Designing a minibinder against a bacterial VapC family toxin

The target is a VapC family toxin from a bacterial type II toxin-antitoxin system.

Target sequence: MKQQNGKEYKYLLDSSAFFALFEDEAGAATVQELLAKAQKGDIIIFSSFVSYTEVFYVTYQEEGEEEAQRRVNLMKRLTIKRVDSSEELGLIAGKLKATEKISFADAWVAATAIMLDAILVHKDPEFEALEDELEMLKLPYKKS

Starting binder sequence: QLEPRRLELTPEDREVAREHPDIVRRWFRRYFPDVPDEDIEENEDRVAFVGDLMEILLAARARR

Folding the sequences together gives this model.
Amino acid sequence: MKQQNGKEYKYLLDSSAFFALFEDEAGAATVQELLAKAQKGDIIIFSSFVSYTEVFYVTYQEEGEEEAQRRVNLMKRLTIKRVDSSEELGLIAGKLKATEKISFADAWVAATAIMLDAILVHKDPEFEALEDELEMLKLPYKKS
Amino acid sequence: QLEPRRLELTPEDREVAREHPDIVRRWFRRYFPDVPDEDIEENEDRVAFVGDLMEILLAARARR
């Protein structure tokens, strides 16, 4: 018996959620549970194309290219639907970047969640300015 | 040491599962409790998924 509320059906993982998973940070268990639900077919998990780039370059800088590629390959194996760029999506992201104090990458992530009507999963305080525009699942921020 | 066997399937996923079968089964039951114990191993996609999660955890713990 599926959920009647369509919002609980679609989730989008921000890069910060992937790092919570890969670094075993607070919130990792929540992301693992979502991935298991997607594996069962109970929900759909999306990711922006920018998150693959962010995981790659941040991991490259911290751990080197081999680990960066391994994490991206893991993302490709997980039950996640990648959302690539389009002109329509890019203009939504551009409007967000022009009107909100967020990074370029976060603008693409938020635009993707808005366009798909998906719940944004994150632990990045930068997204709090957008709470009126999209629903969020906030992972625990670091203590203190 | 001898070269690892390549006969066994997708080596990365199944190598973790093969090394820790009791842990894989515990994690499987945690996420897929509706699958009877006797059916766990035939659920190859879900076993591989649990193996991926275990690989992620092991890599995180190898970092300080």
């Amino acid at each position: 018996m599926k959920q009647q509320n369509g919002k609980e059906y679609k989730y989008l993982l921000d890069s910060s959620a992937f790092f919570a998973l890969f670094e075993d940070e607070a919130g990792a268990a929540t992301v693992q549970e979502l991935l298991a639900k997607a594996q069962k077919g109970d929900i759909i998990i999306f990711s922006s194309f920018v998150s693959y780039t962010e995981v790659f370059y941040v991991t490259y800088q911290e751990e080197g290219e081999e680990e960066a590629q391994r994490r991206v390959n893991l993302m490709k194996r997980l039950t996640i639907k990648r959302v690539d760029s389009s002109e329509e999506l890019g203009l939504i992201a551009g409007k967000l970047k022009a009107t909100e104090k967020i990074s370029f990458a976060d603008a693409w992530v938020a635009a993707t969640a808005i366009m798909l009507d998906a719940i944004l999963v994150h632990k990045d305080p930068e997204f709090e300015a957008l709470e009126d525009e999209l629903e969020m699942l906030k992972l625990p921020y670091k203590k203190s | 040491q001898l070269e690892p066997r390549r006969l066994e399937l997708t080596p990365e996923d199944r190598e973790v599962a093969r090394e820790h079968p009791d842990i894989v089964r515990r994690w499987f039951r945690r996420y897929f409790p509706d699958v009877p114990d006797e059916d766990i191993e035939e659920n190859e996609d879900r076993v591989a998924f649990v193996g991926d999660l275990m690989e992620i955890l092991l890599a995180a713990r190898a970092r300080r």

Every structure and binding outcome here is a computed prediction, and none has been measured.

The first candidate changes the binder with Leu2→Phe, Asp34→Glu and Asp52→Ile. Loop residues Leu2 and Asp34 have no steady target contact, while Asp52, in helix 4, rests on target Leu74 and forms a salt bridge with Arg77. The combination is predicted to boost binding and becomes the running best. Ile52 packs against target Arg77 and Leu78, while Phe2 and Glu34 only graze the surface. Hydrophobic packing may outweigh the Arg77 salt bridges lost by binder residues 52 and 55, though no substitution is isolated.

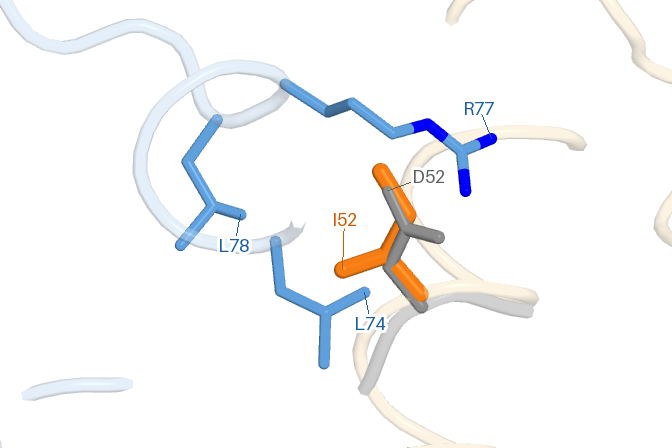
Asp52→Ile beside target Leu74, Arg77 and Leu78, with the old side chain gray, the new one orange and target residues blue. Each close-up shows one of several predicted models, with close polar atoms joined by dashes; the description keeps to bonds found in a majority of the models.

Next come Tyr31→Asn and Arg63→Leu. Tyr31, in helix 2, hydrogen-bonds to target Gln32 and lies across Gln32, Glu33 and Ala36; binder Arg63, in helix 4, leans on target Glu63. The pair is predicted to diminish binding sharply. No reliable complex emerges, so blaming the lost ring is only a guess.

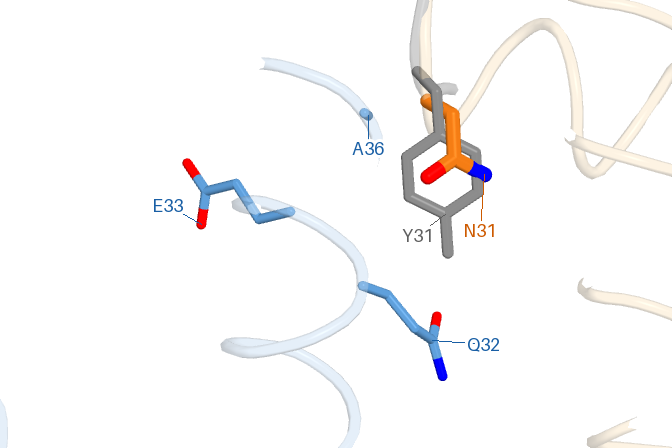
Tyr31→Asn with target Gln32, Glu33 and Ala36.

Glu8→Asn alters a loop residue that brushes target Arg77, and Tyr31→Pro replaces the ring over Gln32, Glu33 and Ala36. This candidate comes out far behind in the prediction, without a trustworthy pose. Proline plausibly disturbs helix 2 as well as removing the ring.

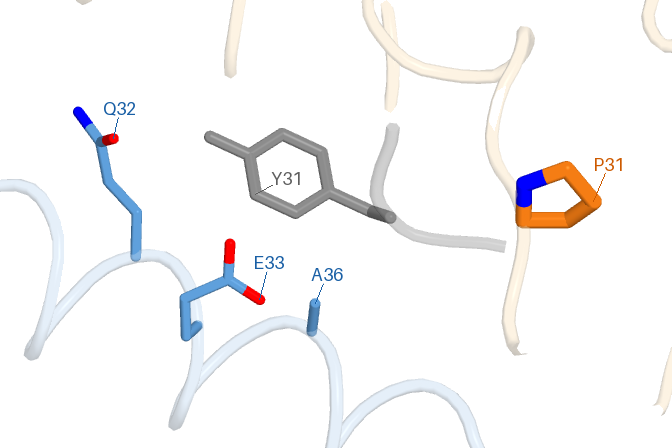
Tyr31→Pro, laid onto the earlier design's pose, with target Gln32, Glu33 and Ala36.

In helix 4, Asp45→His and Ala59→Trp replace residues that just reach target Gln39 and Arg70, respectively. These substitutions are expected to hurt. His45 remains marginal, Trp59 packs against target Glu67 and Arg70, and the binder's N-terminal loop gains contact with Gly41 and Ile43 while its Leu7 leaves Arg77. The contacts do not clearly explain the setback.

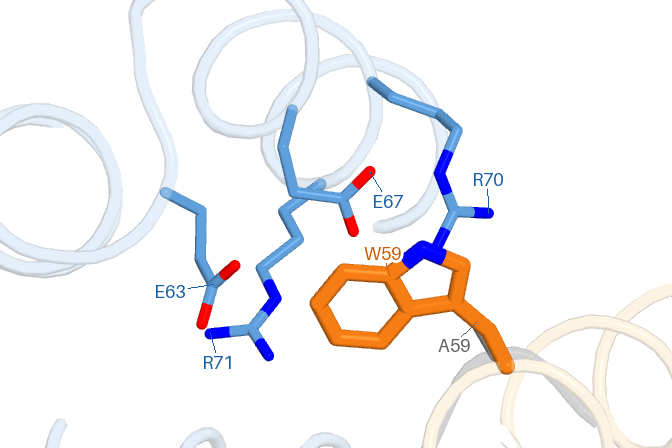
Ala59→Trp with target Glu63, Glu67, Arg70 and Arg71.

Arg5→Glu changes a loop residue without steady contact, and Ile52→Ser changes the side chain lying on target Arg77 and Leu78. Together they are expected to reduce affinity. Glu5 stays unengaged, Ser52 hydrogen-bonds to Arg77, and binder Glu55 recovers its salt bridge there. These polar contacts apparently cannot replace the isoleucine's packing.

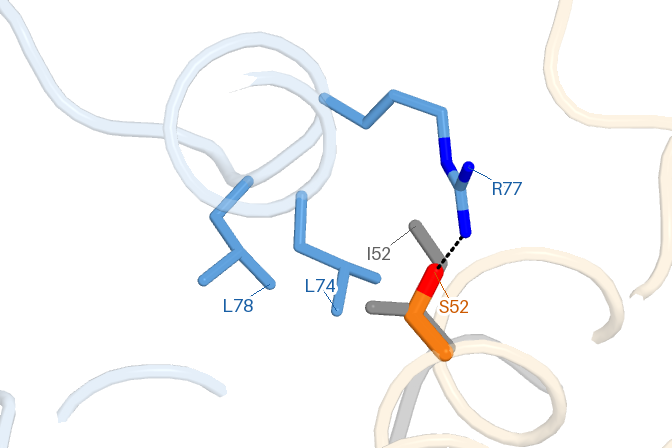
Ile52→Ser with target Leu74, Arg77 and Leu78.

The next candidate pairs Phe2→Arg, where the ring skims target Lys81, with Ile23→Leu, at a helix 2 position off the interface. Both are predicted to be tolerated, with no gain, so the running best stands. Arg2 also skims Lys81 and Leu23 has no steady contact, suggesting that neither position contributes much in this pose.

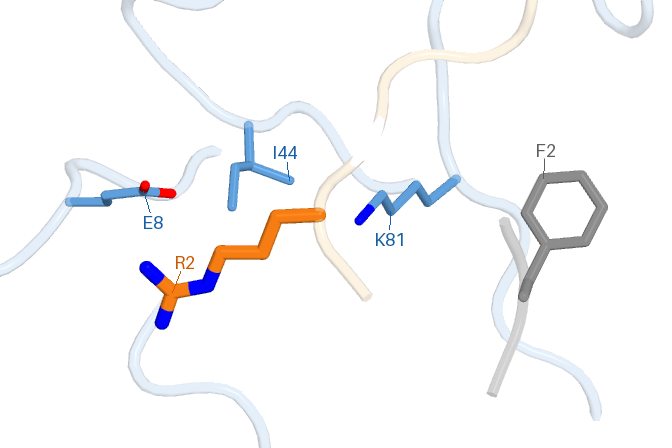
Phe2→Arg, with the old binder laid onto the new pose, near target Glu8, Ile44 and Lys81.

Phe32→Tyr and Phe49→Asn alter neighboring aromatic contacts. Loop residue Phe32 covers target Ala36, Gln39 and Lys40, and Phe49, in helix 4, sits against Leu35, Ala36, Gln39 and Leu78. The pair is predicted to be severely damaging, and the binder cannot be placed with confidence. Putting a small polar amide on a largely hydrophobic patch is the likelier cause, though Tyr32 may contribute.

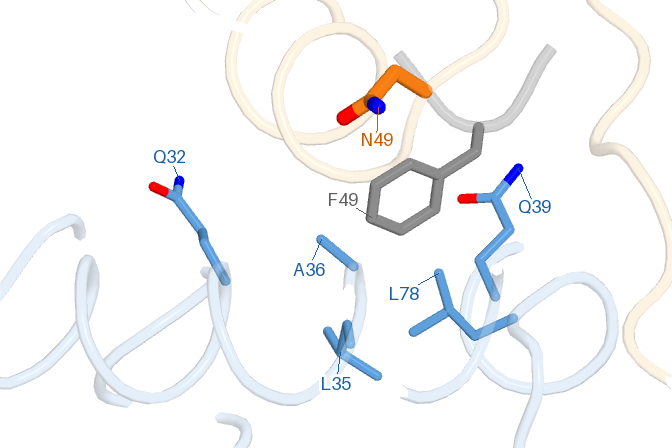
Phe49→Asn with target Gln32, Leu35, Ala36, Gln39 and Leu78.

Glu8→Arg, Glu15→Arg and Tyr31→Phe follow. Glu8 lightly touches target Arg77, Glu15 in helix 1 has no steady partner, and Tyr31 both packs on and hydrogen-bonds to target Gln32. The candidate comes out level in the prediction and is not kept. Phe31 preserves the ring's packing, binder Arg30 picks up a hydrogen bond to Gln32, and Arg8 makes a backbone hydrogen bond to Arg77. The tyrosine hydroxyl therefore looks dispensable.

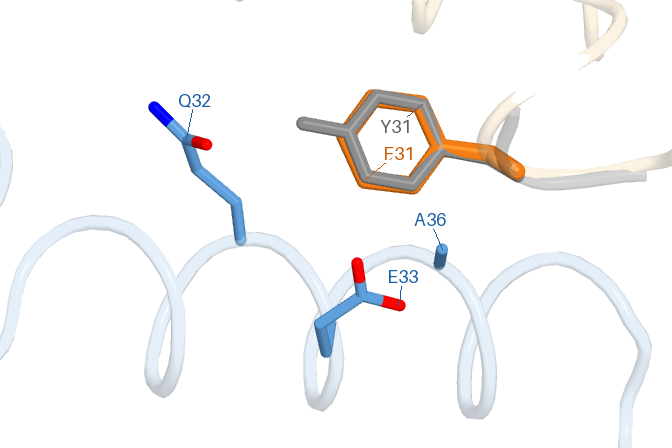
Tyr31→Phe with target Gln32, Glu33 and Ala36.

Another candidate combines Leu7→Ile, Tyr31→Gln and Glu55→Gly. Loop residue Leu7 rests on target Arg77, Tyr31 spans Gln32, Glu33 and Ala36, and Glu55, in helix 4, pairs with Arg70 and touches Leu74. The set is expected to reduce affinity greatly. Ile7 only grazes the target, Gln31 keeps just Ala36, and Gly55 loses its contacts. Binder Arg30 also loses its salt bridge to Glu33, and Ile52 leaves Leu78. The damage is probably shared, and glycine may loosen the helix too.

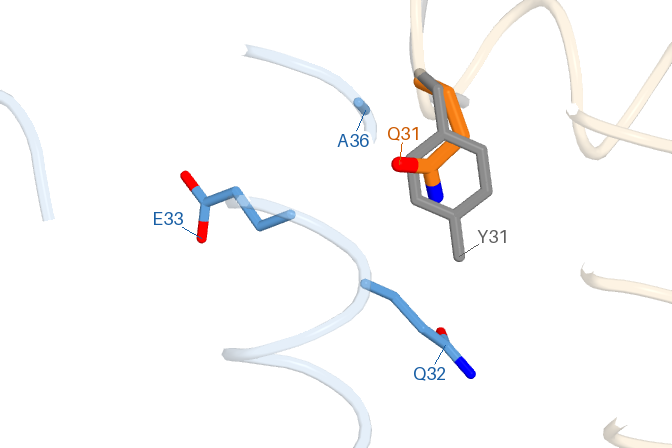
Tyr31→Gln with target Gln32, Glu33 and Ala36.

Tyr31→Leu replaces the ring over target Gln32, Glu33 and Ala36, alongside Ile52→Ser at Arg77 and Leu78. This falls far behind in the prediction. Leu31 retains the packing without the hydrogen bond, but Ser52 scarcely reaches Arg77, and binder Phe49 and Glu55 lose Leu78 and Leu74, respectively. The weakened grip of helix 4 again suggests that serine suits position 52 poorly.

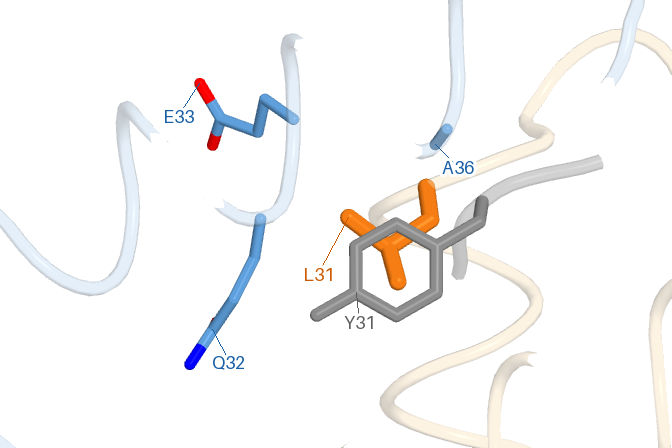
Tyr31→Leu with target Gln32, Glu33 and Ala36.

Leu53→Val and Ala60→Glu change helix 4 residues that lie against target Gln32 and Glu23, respectively. They are predicted to diminish binding. Both contacts persist and binder Asp45 gains a hydrogen bond to Gln39, but the salt bridge from binder Arg30 to Glu33 disappears. Glu60 may be repelled by the target's acidic Glu23 and Asp24, and valine is also a poorer helix former than leucine.

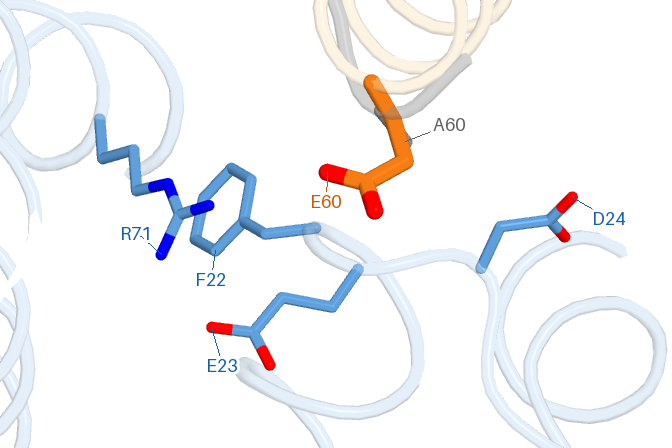
Ala60→Glu with target Phe22, Glu23, Asp24 and Arg71.

Leu9→Met, at a loop position with no steady contact, accompanies Tyr31→Leu over target Gln32, Glu33 and Ala36. Predicted binding is essentially unchanged, and the running best stays. Met9 remains off the target and Leu31 covers Glu33 and Ala36, while binder Trp27 and Arg30 take over Gln32. A sizeable aliphatic residue thus seems sufficient at 31, which points to Ser52 as the main liability in the earlier pairing.

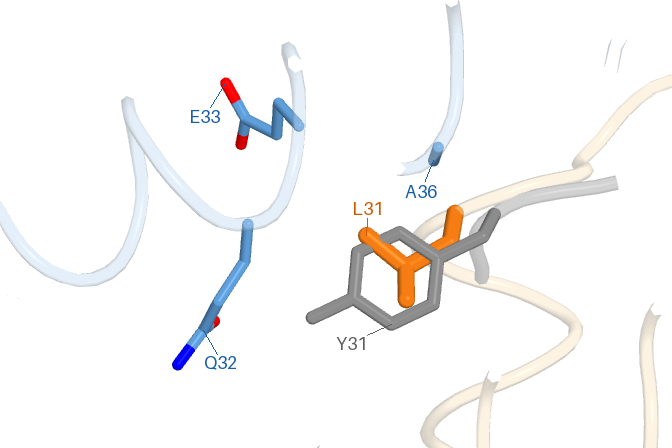
Tyr31→Leu with target Gln32, Glu33 and Ala36.

Leu7→Glu, Phe49→Asn and Arg63→Asp replace the binder's contacts with target Arg77, the Leu35 and Leu78 patch, and Glu63, respectively. They are expected to hurt badly, and no dependable pose results. Asn49 is common to this and the earlier loss of the pose with Tyr32, which strengthens the case for a hydrophobic residue there. Asp63 could also repel target Glu63.

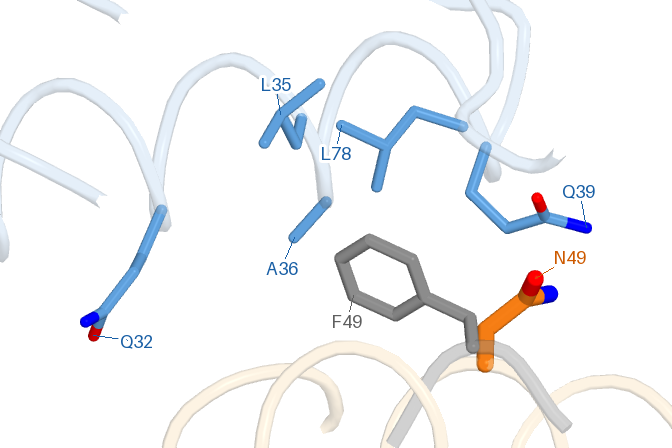
Phe49→Asn with target Gln32, Leu35, Ala36, Gln39 and Leu78.

Glu55→Asp, Ile56→Leu and Ala60→Ile all fall in helix 4. Glu55 engages target Arg70 and Leu74, Ile56 nestles against Leu21, Phe22 and Leu74, and Ala60 meets Glu23. The trio is predicted to be highly damaging. Leu56 keeps the same partners, but the shorter Asp55 loses the salt bridge and Ile60 makes only glancing contact. Binder Phe49 leaves Leu78 and Leu57 leaves Asp24, so the altered side chains may keep the helix from seating closely.

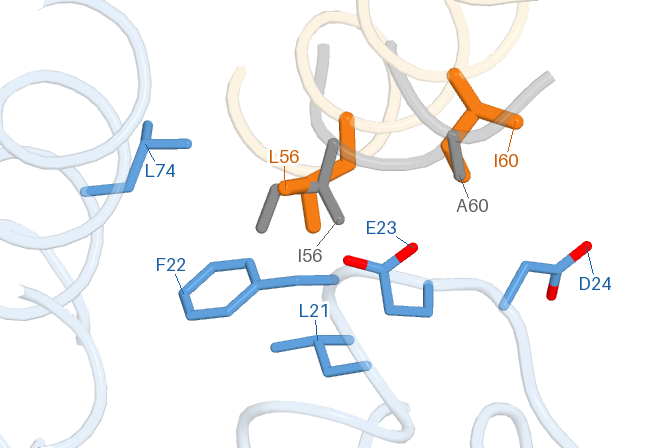
Ile56→Leu and Ala60→Ile with target Leu21, Phe22, Glu23, Asp24 and Leu74.

Gln1→Arg changes the terminal residue that brushes target Lys81, and Gly51→Leu changes a helix 4 position without steady contact. The pair is expected to enhance affinity and becomes the running best. Arg1 merely grazes target Gly41 and Leu51 stays off the target, but binder Phe2 now packs on Gly41, and Arg5 lies against Arg77 and makes a backbone hydrogen bond to Gln39. The benefit may be indirect, through a steadier helix or a better seated N-terminal loop.

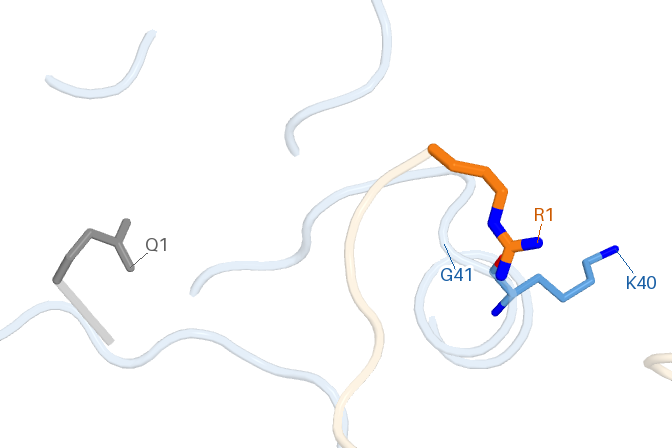
Gln1→Arg, with the old binder laid onto the new pose, near target Lys40 and Gly41.

Tyr31→Asp and Leu57→Ser replace the ring over target Gln32, Glu33 and Ala36 and a helix 4 leucine resting on Asp24. The candidate comes out behind in the prediction. Asp31 retains only Ala36, and Ser57 has no steady contact. Lost packing is the likely cost, perhaps compounded by a negative charge near target Glu33.

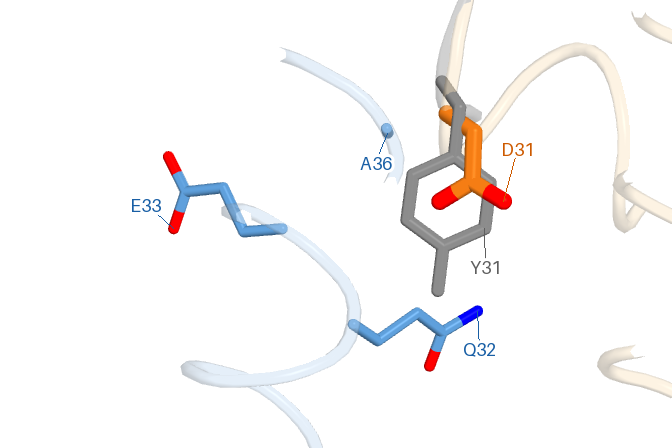
Tyr31→Asp with target Gln32, Glu33 and Ala36.

The best design overall carries Gln1→Arg, Leu2→Phe, Asp34→Glu, Gly51→Leu and Asp52→Ile. It comes out far ahead of the start in the prediction, with a confidently modelled interface.

Final binder sequence: RFEPRRLELTPEDREVAREHPDIVRRWFRRYFPEVPDEDIEENEDRVAFVLILMEILLAARARR

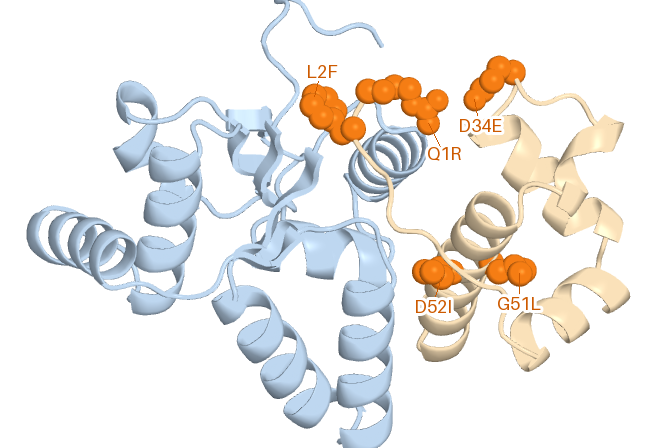
The whole final complex, with the target pale blue, the binder pale orange and side chains that differ from the start as orange spheres.

For this target, the predictions favor a hydrophobic face on helix 4: Phe49 against target Leu35, Ala36 and Leu78, Ile52 against Leu74, Arg77 and Leu78, and Ile56 against Leu21, Phe22 and Leu74. Binder position 31 needs a sizeable side chain that can pack over Glu33 and Ala36, with tyrosine, phenylalanine and leucine all serving. Around this core, they favor keeping Leu53, Leu57, a small Ala60, a glutamate at 55 long enough to reach target Arg70, and Arg63 facing target Glu23 and Glu63. In the final model the N-terminal loop extends the interface, with binder Phe2 on target Tyr9 and Gly41 through Ile44, and Arg5 along Arg77 through Ile80.

The predictions disfavor serine at 52, asparagine at 49, and asparagine, glutamine, aspartate or proline at 31. Shortening residue 55 or enlarging 59 or 60 also looks risky. Because every candidate combines substitutions, these preferences are inferences, firmest at positions 31, 49 and 52.